Designing a minibinder for lactate utilization protein B/C

The target is lactate utilization protein B/C from a Chitinophagaceae bacterium.

Target sequence: MSAREQILEAVTRANANRNRTALPAFSYTAIQYTDLVAQFTEVLERIGAAVTVVDSLLVVKQWLQALPIGKTSVYIQPNLMYSFDTAYLYQVDVAAMHGTIAVAENGAIWLPESNMGNRMLPFSTQQLVLIIAQQDIVHNMQEAYQYIDTSAQGYGVFIAGPSKTADIEQSLVIGAHGPIAMQVFIIKQVL

Starting binder sequence: MLTISRSYVIAGGYRVEIIRIEKDGREFYALEVDSRRDPDSLRIIGVFKDPDSDRLLEFLDRFP

A model of the two together, with the target as the first chain:
């Protein structure tokens, strides 16, 4: 009946499948790119995110400080525990946090729970600012799944681009939507 | 070693791919959620160590 119930039942069936036999052979092509930054940027801009390459995190923090006084912004340090009032989460205009893997083929950025400040924040903010290191851009999702640290993380998300459609329609039901805007900062690799 | 198996469900306005991933003797799940109405819409992949966790339930609340 509900999408939630159908998805939950499907996960339960997948968990109960002991054989681990792949369903019909997946056609996962391990795509590789000559220029990861260029490919990642092109994909992100195509799906509606803004992308800026910067020399350091200081540039990002200065950008946040330059926001209009009427904007509520927060910068989330990785692996730092935050205590947020739920009402505050829905008043955040700009939330900035660190991704640890970025995927060139589809624009996805990995956010472990420890980098979110609060599990709702990446979805409750109006604008999501994601900060990634250039050396953390990988070619494809198969490569990305190899780098997820499953020993430390009970939860994380890959997010690709801002919300465009169904999430906007759900804004009348407070709290069940993703960010309307996304800004990505790529910190250049120092050689 | 990385082992991946996949299945999917169509639910509401979404196509959800359920990905079981085993790495180094540890197992986790990825739910790739795509809008069926707009293939260019927000794509979210929730990754969960435990499929029965409160975190999975919270993630699913994003898709009424």
């Amino acid at each position: 009946m509900s999408a939630r119930e159908q998805i939950l039942e499907a996960v339960t069936r997948a968990n109960a499948n002991r054989n681990r036999t792949a369903l019909p052979a997946f056609s996962y092509t391990a795509i590789q790119y000559t220029d990861l930054v260029a490919q990642f940027t092109e994909v992100l801009e195509r799906i509606g995110a803004a992308v800026t390459v910067v020399d350091s995190l200081l540039v990002v923090k200065q950008w946040l400080q330059a926001l209009p006084i009427g904007k509520t912004s927060v910068y989330i340090q990785p692996n730092l525990m935050y205590s947020f009032d739920t009402a505050y989460l829905y008043q955040v205009d700009v939330a900035a946090m660190h991704g640890t893997i970025a995927v060139a083929e589809n624009g996805a950025i990995w956010l472990p729970e420890s980098n979110m400040g609060n599990r709702m924040l990446p979805f409750s903010t109006q604008q999501l600012v994601l900060i990634i290191a250039q050396q953390d851009i990988v070619h494809n999702m198969q490569e990305a799944y190899q780098y997820i640290d499953t020993s430390a993380q009970g939860y994380g998300v890959f997010i690709a681009g801002p919300s465009k459609t169904a999430d906007i329609e759900q804004s009348l039901v407070i709290g069940a939507h993703g960010p309307i805007a996304m800004q990505v900062f790529i910190i250049k690799q120092v050689l | 070693m990385l082992t991946i198996s996949r299945s999917y469900v169509i639910a509401g306005g979404y196509r959800v791919e359920i990905i079981r991933i085993e790495k180094d003797g540890r197992e986790f799940y990825a739910l790739e959620v795509d809008s069926r109405r707009d293939p260019d819409s927000l794509r979210i992949i929730g990754v969960f160590k435990d499929p029965d966790s409160d975190r999975l339930l919270e993630f699913l609340d994003r898709f009424p």

All structures here are computed, and each effect reflects a prediction of interface quality rather than a measurement.

1. Problem: What does L60A do to the starting design? Solution: The modelled interface deteriorates. Leu60, in the binder's helix, packs against the target's Arg4, Ile7 and Leu8, and with alanine the complex can no longer be modelled with confidence. A methyl group is probably too short to cover this largely nonpolar patch. The starting design remains the current lead.

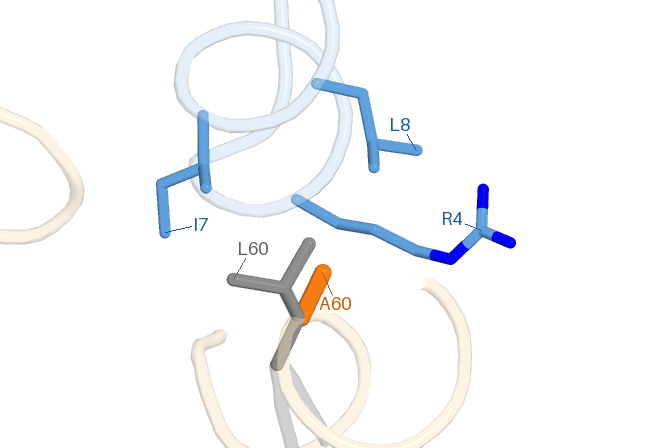
L60A beside target Arg4, Ile7 and Leu8, with the old side chain in gray, the new one in orange and target residues in blue. Only one of the repeated predictions is pictured each time, with dashes for its possible hydrogen bonds; a bond that most other predictions lack is treated as absent in the text.

2. Problem: How does a candidate with L42Q fare? Solution: The predicted effect is positive. In this binder loop, leucine packs only against target Pro162. Glutamine keeps that contact, reaches Ile159 and Ser163, and hydrogen-bonds to the backbone of Gly161. Its amide appears to suit a target loop with available backbone groups, which leucine's side chain cannot bond to. This candidate becomes the current lead.

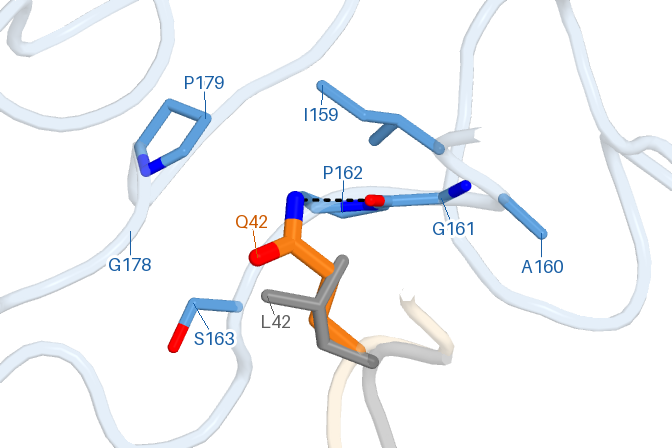
L42Q with target residues Ile159 through Ser163.

3. Problem: What follows from L56V? Solution: The effect on the prediction is negative. Leu56 in the binder's helix rests against target Leu8, which valine only grazes. Both side chains are hydrophobic, so the loss of reach is the likely cause. Leucine stays.

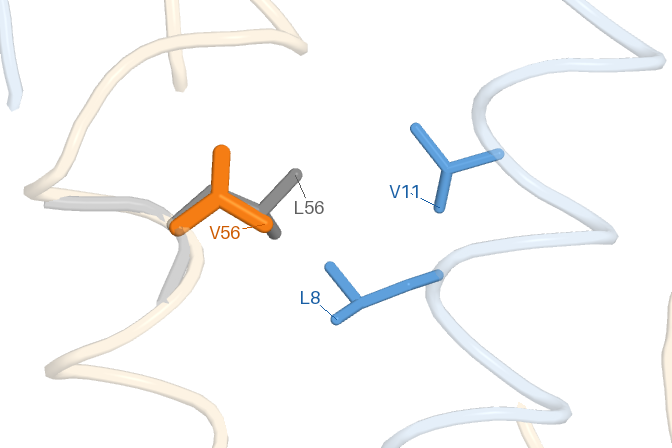
L56V near target Leu8 and Val11.

4. Problem: Does F63Y make a difference? Solution: The modelled interface is about as good as before. Phe63, in the binder's tail, has no consistent contact, and tyrosine merely brushes target Ala3, Arg4 and Ile7. The added hydroxyl seems to find no useful partner, and the current lead stands.

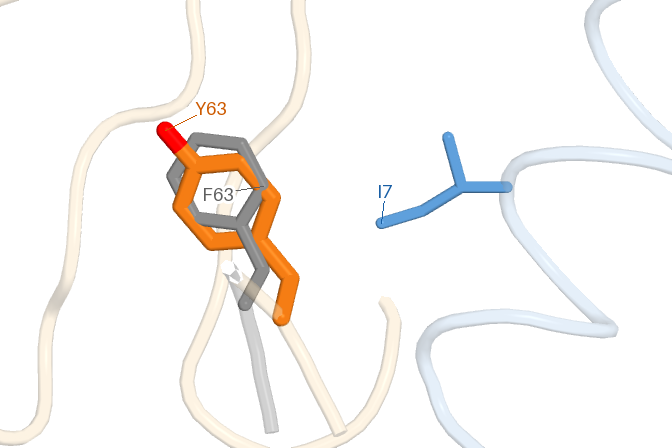
F63Y near target Ile7.

5. Problem: What is the effect of T3I? Solution: The modelled interface improves. Threonine in the binder's first strand skims target Ala22, Leu23 and Ala25, while isoleucine packs against Leu23, plausibly a better match between two nonpolar side chains. Other contacts shift too: binder Met1 settles against target Tyr145 and Gln146, and binder Glu27 loses a salt bridge to target Arg18. The replacement is carried forward.

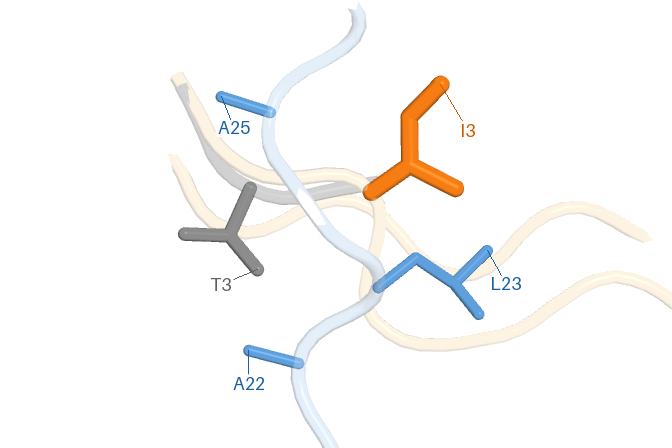
T3I beside target Ala22, Leu23 and Ala25.

6. Problem: How does the design respond to S41G? Solution: The prediction is essentially unchanged. Serine and glycine in this binder loop both make only glancing contact with target Lys164 and Asp167, suggesting that the hydroxyl contributes little. The current lead keeps its serine.

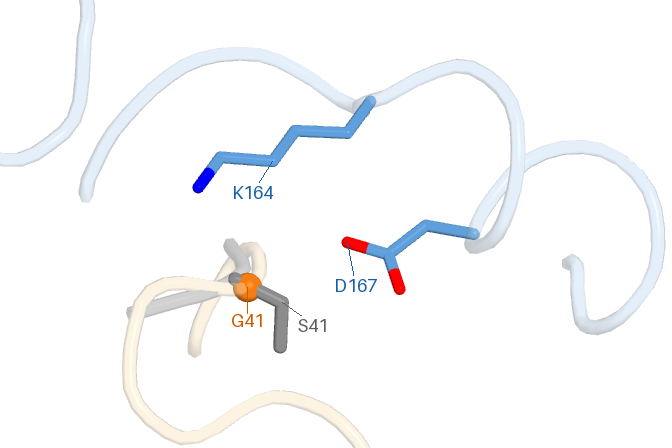
S41G near target Lys164 and Asp167.

7. Problem: What comes of G13I? Solution: Its predicted effect is positive. Gly13, in the loop between the binder's first two strands, has no lasting contact, and isoleucine only brushes target Asp167 and Gln170. Elsewhere, binder Arg26 gains packing on target Ser151, and binder Phe28 on target Ile148. The slight contacts at position 13 do not explain the gain. This candidate is the new current lead.

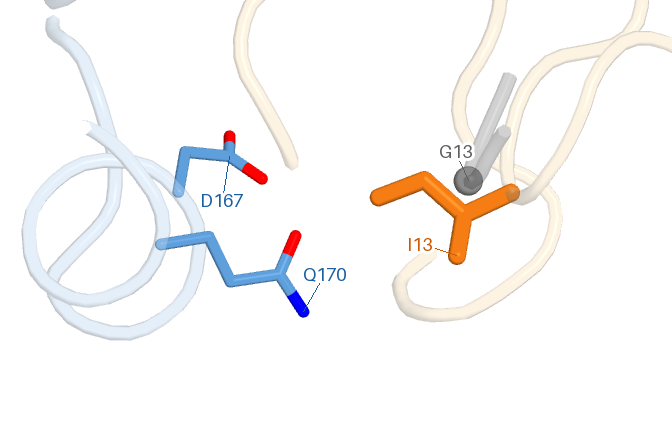
G13I near target Asp167 and Gln170.

8. Problem: What happens when E27R/Q42L/R55Q/R62Q are made together? Solution: The modelled interface deteriorates sharply, and no reliable arrangement of the complex emerges. In the current lead, binder Glu27 on the third strand only grazes target Arg18, but Gln42 hydrogen-bonds to target Gly161 and Ser163. In the binder's helix, Arg55 forms a salt bridge with target Glu113, while Arg62 packs on target Phe123 and bonds to the Gly175 backbone.

The replacements remove Gln42's amide and two positive charges from the helix, and put a positive charge near target Arg18. Any of these could hurt, and their shares cannot be separated. None is kept.

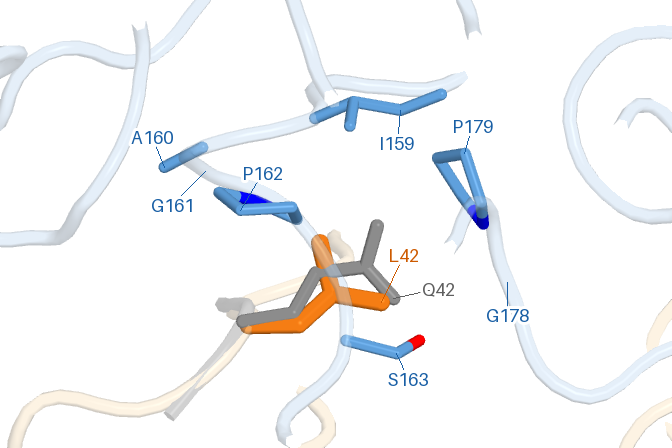
Q42L, one of the replacements, with target Ile159 through Ser163.

9. Problem: Where does S5L leave the design? Solution: The predicted effect is negative. Serine in the binder's first strand lightly touches target Leu23, whereas leucine packs against target Ala14 and Arg20. Meanwhile binder Ile4 loses its packing on target Arg20, and the binder's own Arg20 loses its packing on target Ala14. The larger side chain may simply displace its neighbors from surfaces they already cover. Serine is retained.

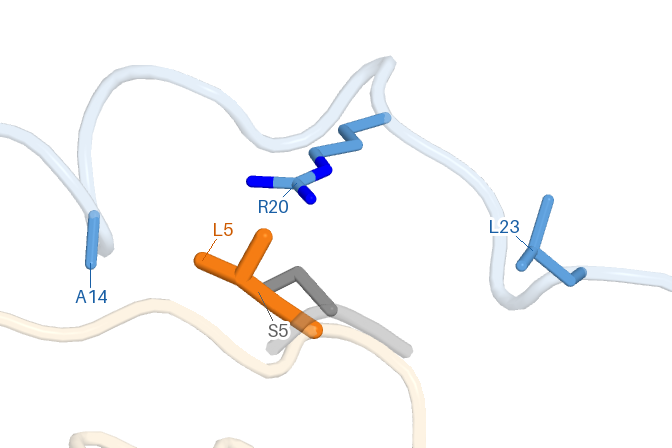
S5L among target Ala14, Arg20 and Leu23.

10. Problem: How does the combination I10A/D40V/S41D/F48H perform? Solution: The effect is strongly negative, leaving the binder's predicted placement uncertain. Beforehand, binder Ile10 only skims target Gln6, and the loop residues Asp40 and Ser41 sit loosely by target Lys164. Phe48, on the binder's fourth strand, packs against target Tyr155. The more polar histidine may weaken that aromatic contact, and Asp41 could be repelled by target Asp167, but no single replacement can be blamed. The current lead is unchanged.

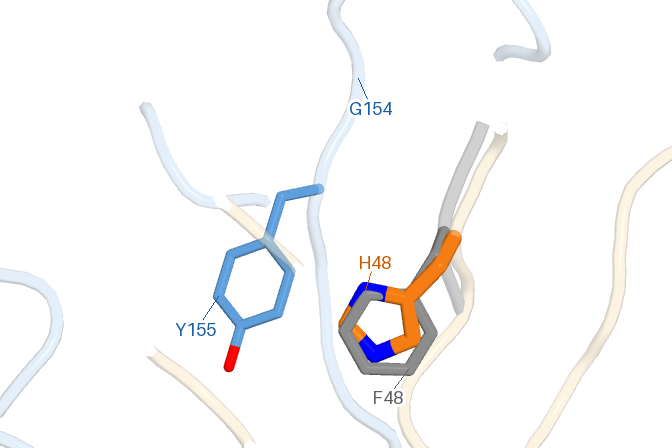
F48H, one of the replacements, beside target Gly154 and Tyr155.

11. Problem: What does R62E do on its own? Solution: The modelled interface deteriorates greatly. Glutamate at this position in the binder's helix still packs against target Phe123, but arginine's hydrogen bond to the Gly175 backbone disappears. Binder Ile4, Phe28 and Gln42 also lose some packing. Arginine can donate a hydrogen bond to a backbone carbonyl and glutamate cannot, which, along with the reversed charge, may account for the drop. Arginine stays.

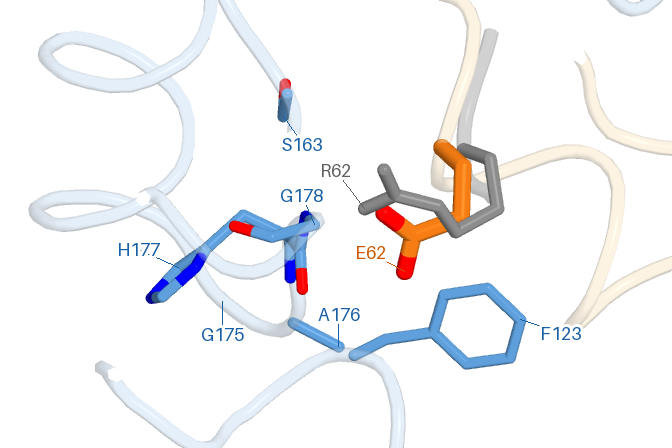
R62E with target Phe123, Ser163 and Gly175 through Gly178.

12. Problem: What is the result of I10F/I19L/F28I/L31I? Solution: The modelled interface improves. All four positions lie on binder strands. Leu19 packs against target Tyr145, which isoleucine only grazed, and Ile31 preserves leucine's contact with target Val11. Phe10 touches target Gln6 as lightly as its predecessor, while Ile28 gives up phenylalanine's packing on target Ile148 and merely brushes Thr150.

Elsewhere, binder Asp40 gains contact with target Arg46, and binder Val9 and Ala11 lose theirs with target Ile7. A closer fit around Tyr145 is a possible explanation, but the gain belongs to the set as a whole. All four enter the current lead.

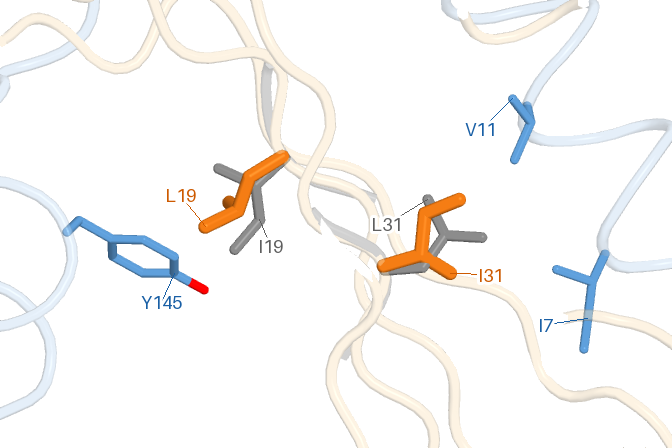
L31I and I19L with target Ile7, Val11 and Tyr145.

13. Problem: How does Y14Q affect the prediction? Solution: The effect is negative. Tyr14, on the binder's second strand, packs against target Ala3, which glutamine hardly reaches. Other contacts reshuffle, including the loss of binder Ile45's packing on target Met141. A broad ring probably covers this end of the target helix better than a flexible polar chain, and tyrosine is kept.

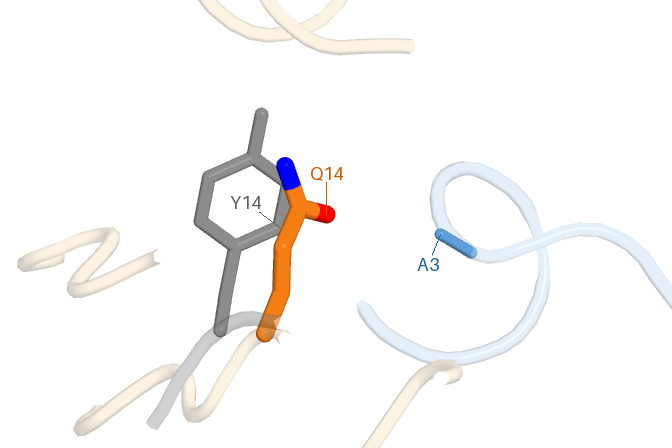
Y14Q beside target Ala3.

14. Problem: How does a candidate carrying E58Y compare? Solution: Its modelled interface is far poorer. Glu58 in the binder's helix forms a salt bridge with target Arg119. Tyrosine packs against Arg119 and Met120 and hydrogen-bonds to the Met120 backbone, but offers no negative charge. That charge may matter especially because binder Arg55 also lies close to target Arg119, and glutamate could offset their repulsion. The current lead keeps Glu58.

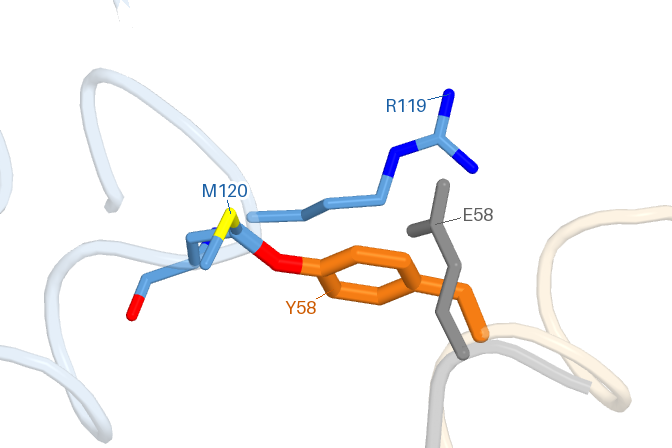
E58Y beside target Arg119 and Met120.

15. Problem: What does A30F bring? Solution: The predicted effect is large and negative. Ala30, on the binder's third strand, packs against target Tyr145. Phenylalanine touches both Tyr145 and Ile148, but binder Leu19 and Ile21 lose their contacts with Tyr145. The ring seems to crowd a site where a small residue lets several side chains share the target's tyrosine. Alanine remains.

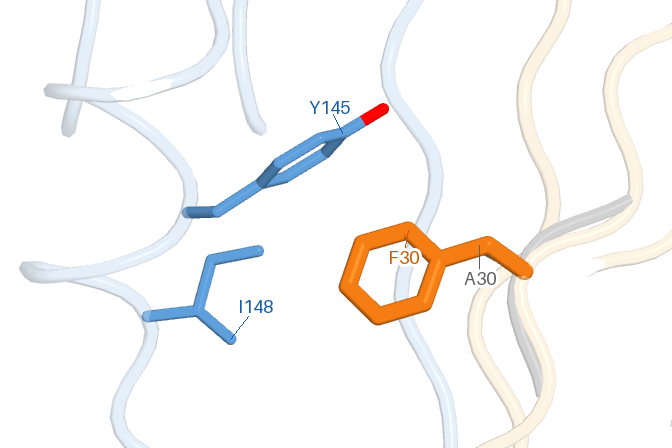
A30F beside target Tyr145 and Ile148.

16. Problem: Does R26K alter the outcome? Solution: The predicted effect is neutral. Arg26, on the binder's third strand, only skims target Thr150 and Ser151, and lysine makes no persistent contact. With the charge preserved and little contact at stake, the two seem interchangeable. The current lead stands.

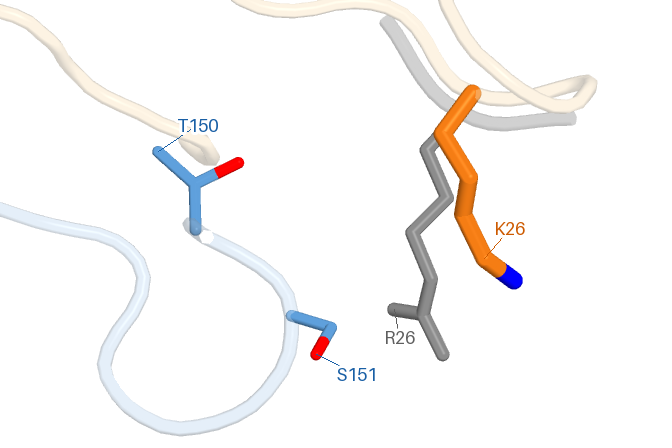
R26K near target Thr150 and Ser151.

17. Problem: What do L2M/Y14L/R43Y/D61N do in combination? Solution: The modelled interface deteriorates markedly. On the binder's strands, Met2 packs on target Ala22 where leucine only grazed target Arg20, and Leu14 trades tyrosine's contact with target Ala3 for one with Ser171. Tyr43 keeps arginine's backbone pairing with target Ala160 and adds hydrogen bonds to Asn106. In the binder's helix, Asn61 loses aspartate's salt bridge to target Arg4.

The missing salt bridge is a plausible cause, as is the loss of Tyr14, which was also costly in candidate 13, though this combination isolates neither. The candidate is set aside.

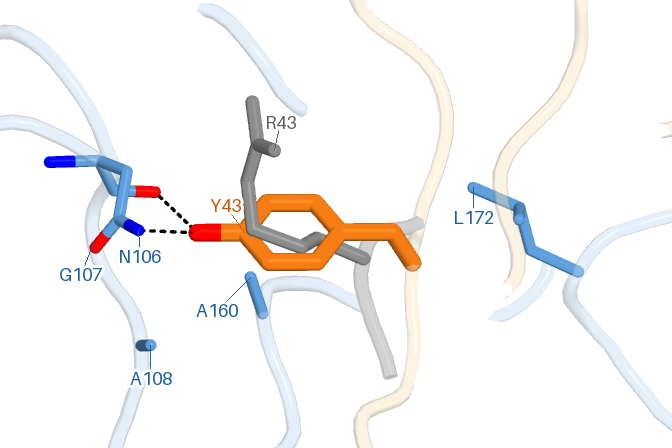
R43Y, one of the replacements, with target Asn106, Gly107, Ala108, Ala160 and Leu172.

18. Problem: What is the effect of L2I? Solution: The modelled interface holds about level. Leucine near the start of the binder's first strand brushes target Arg20, while isoleucine packs on target Ala22. Binder Asp40 loses its contact with target Arg46, so the small changes may cancel. Leucine stays.

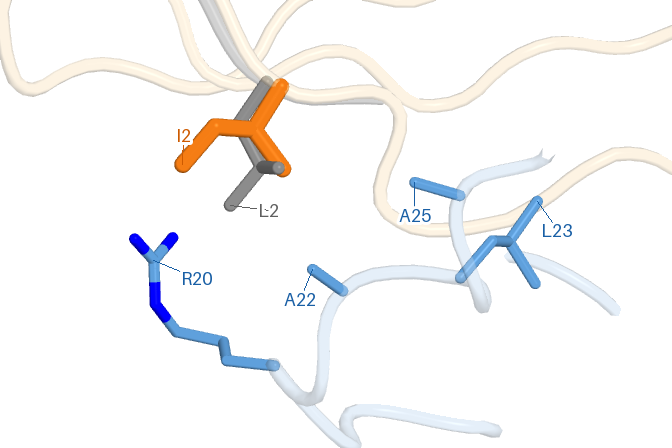
L2I near target Arg20, Ala22, Leu23 and Ala25.

The best design overall is candidate 12, which carries T3I/I10F/G13I/I19L/F28I/L31I/L42Q. Its predicted interface is confident and far better than that of the starting design.

Final binder sequence: MLIISRSYVFAGIYRVEILRIEKDGREIYAIEVDSRRDPDSQRIIGVFKDPDSDRLLEFLDRFP

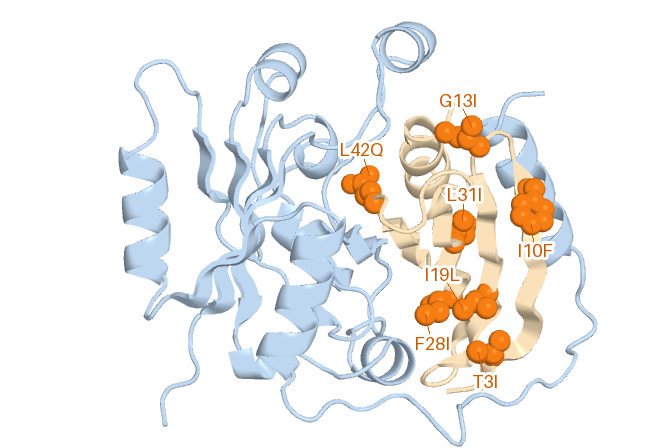
The whole final complex, with the target in pale blue, the binder in pale orange and side chains that differ from the start as orange spheres.

What does this target want from a binder? The predictions favor a design whose fourth strand pairs with the target's backbone, with binder Arg43, Ile45 and Val47 bonding to target Ala160, Phe158 and Gly156. Nonpolar side chains flank this pairing, with binder Ile44 on target Phe123 and binder Phe48 on target Tyr155, although none of these positions was varied alone.

Against the target's first helix, the predictions favor leucines at binder positions 56 and 60 and a tyrosine at 14. Target Leu23 suits a hydrophobic residue at binder position 3, and target Tyr145 suits a small Ala30 surrounded by the binder's Leu19 and Ile21. Isoleucine at binder position 13 is preferred to glycine, for reasons the contacts leave unclear.

The favored polar residues have specific partners: binder Gln42 with the target's Gly161 backbone, and binder Glu58 with target Arg119. Binder Arg62, beside target Phe123, is much preferred to glutamate. The salt bridges from binder Arg55 to target Glu113 and from binder Asp61 to target Arg4 also look worth keeping, though they were changed only in combinations.

The models argue against shortening the helix leucines, adding bulk at binder positions 5 or 30, and trading a salt bridge for extra packing. Binder positions 2, 26, 41 and 63 tolerate the modest single replacements tried, with no clear predicted gain.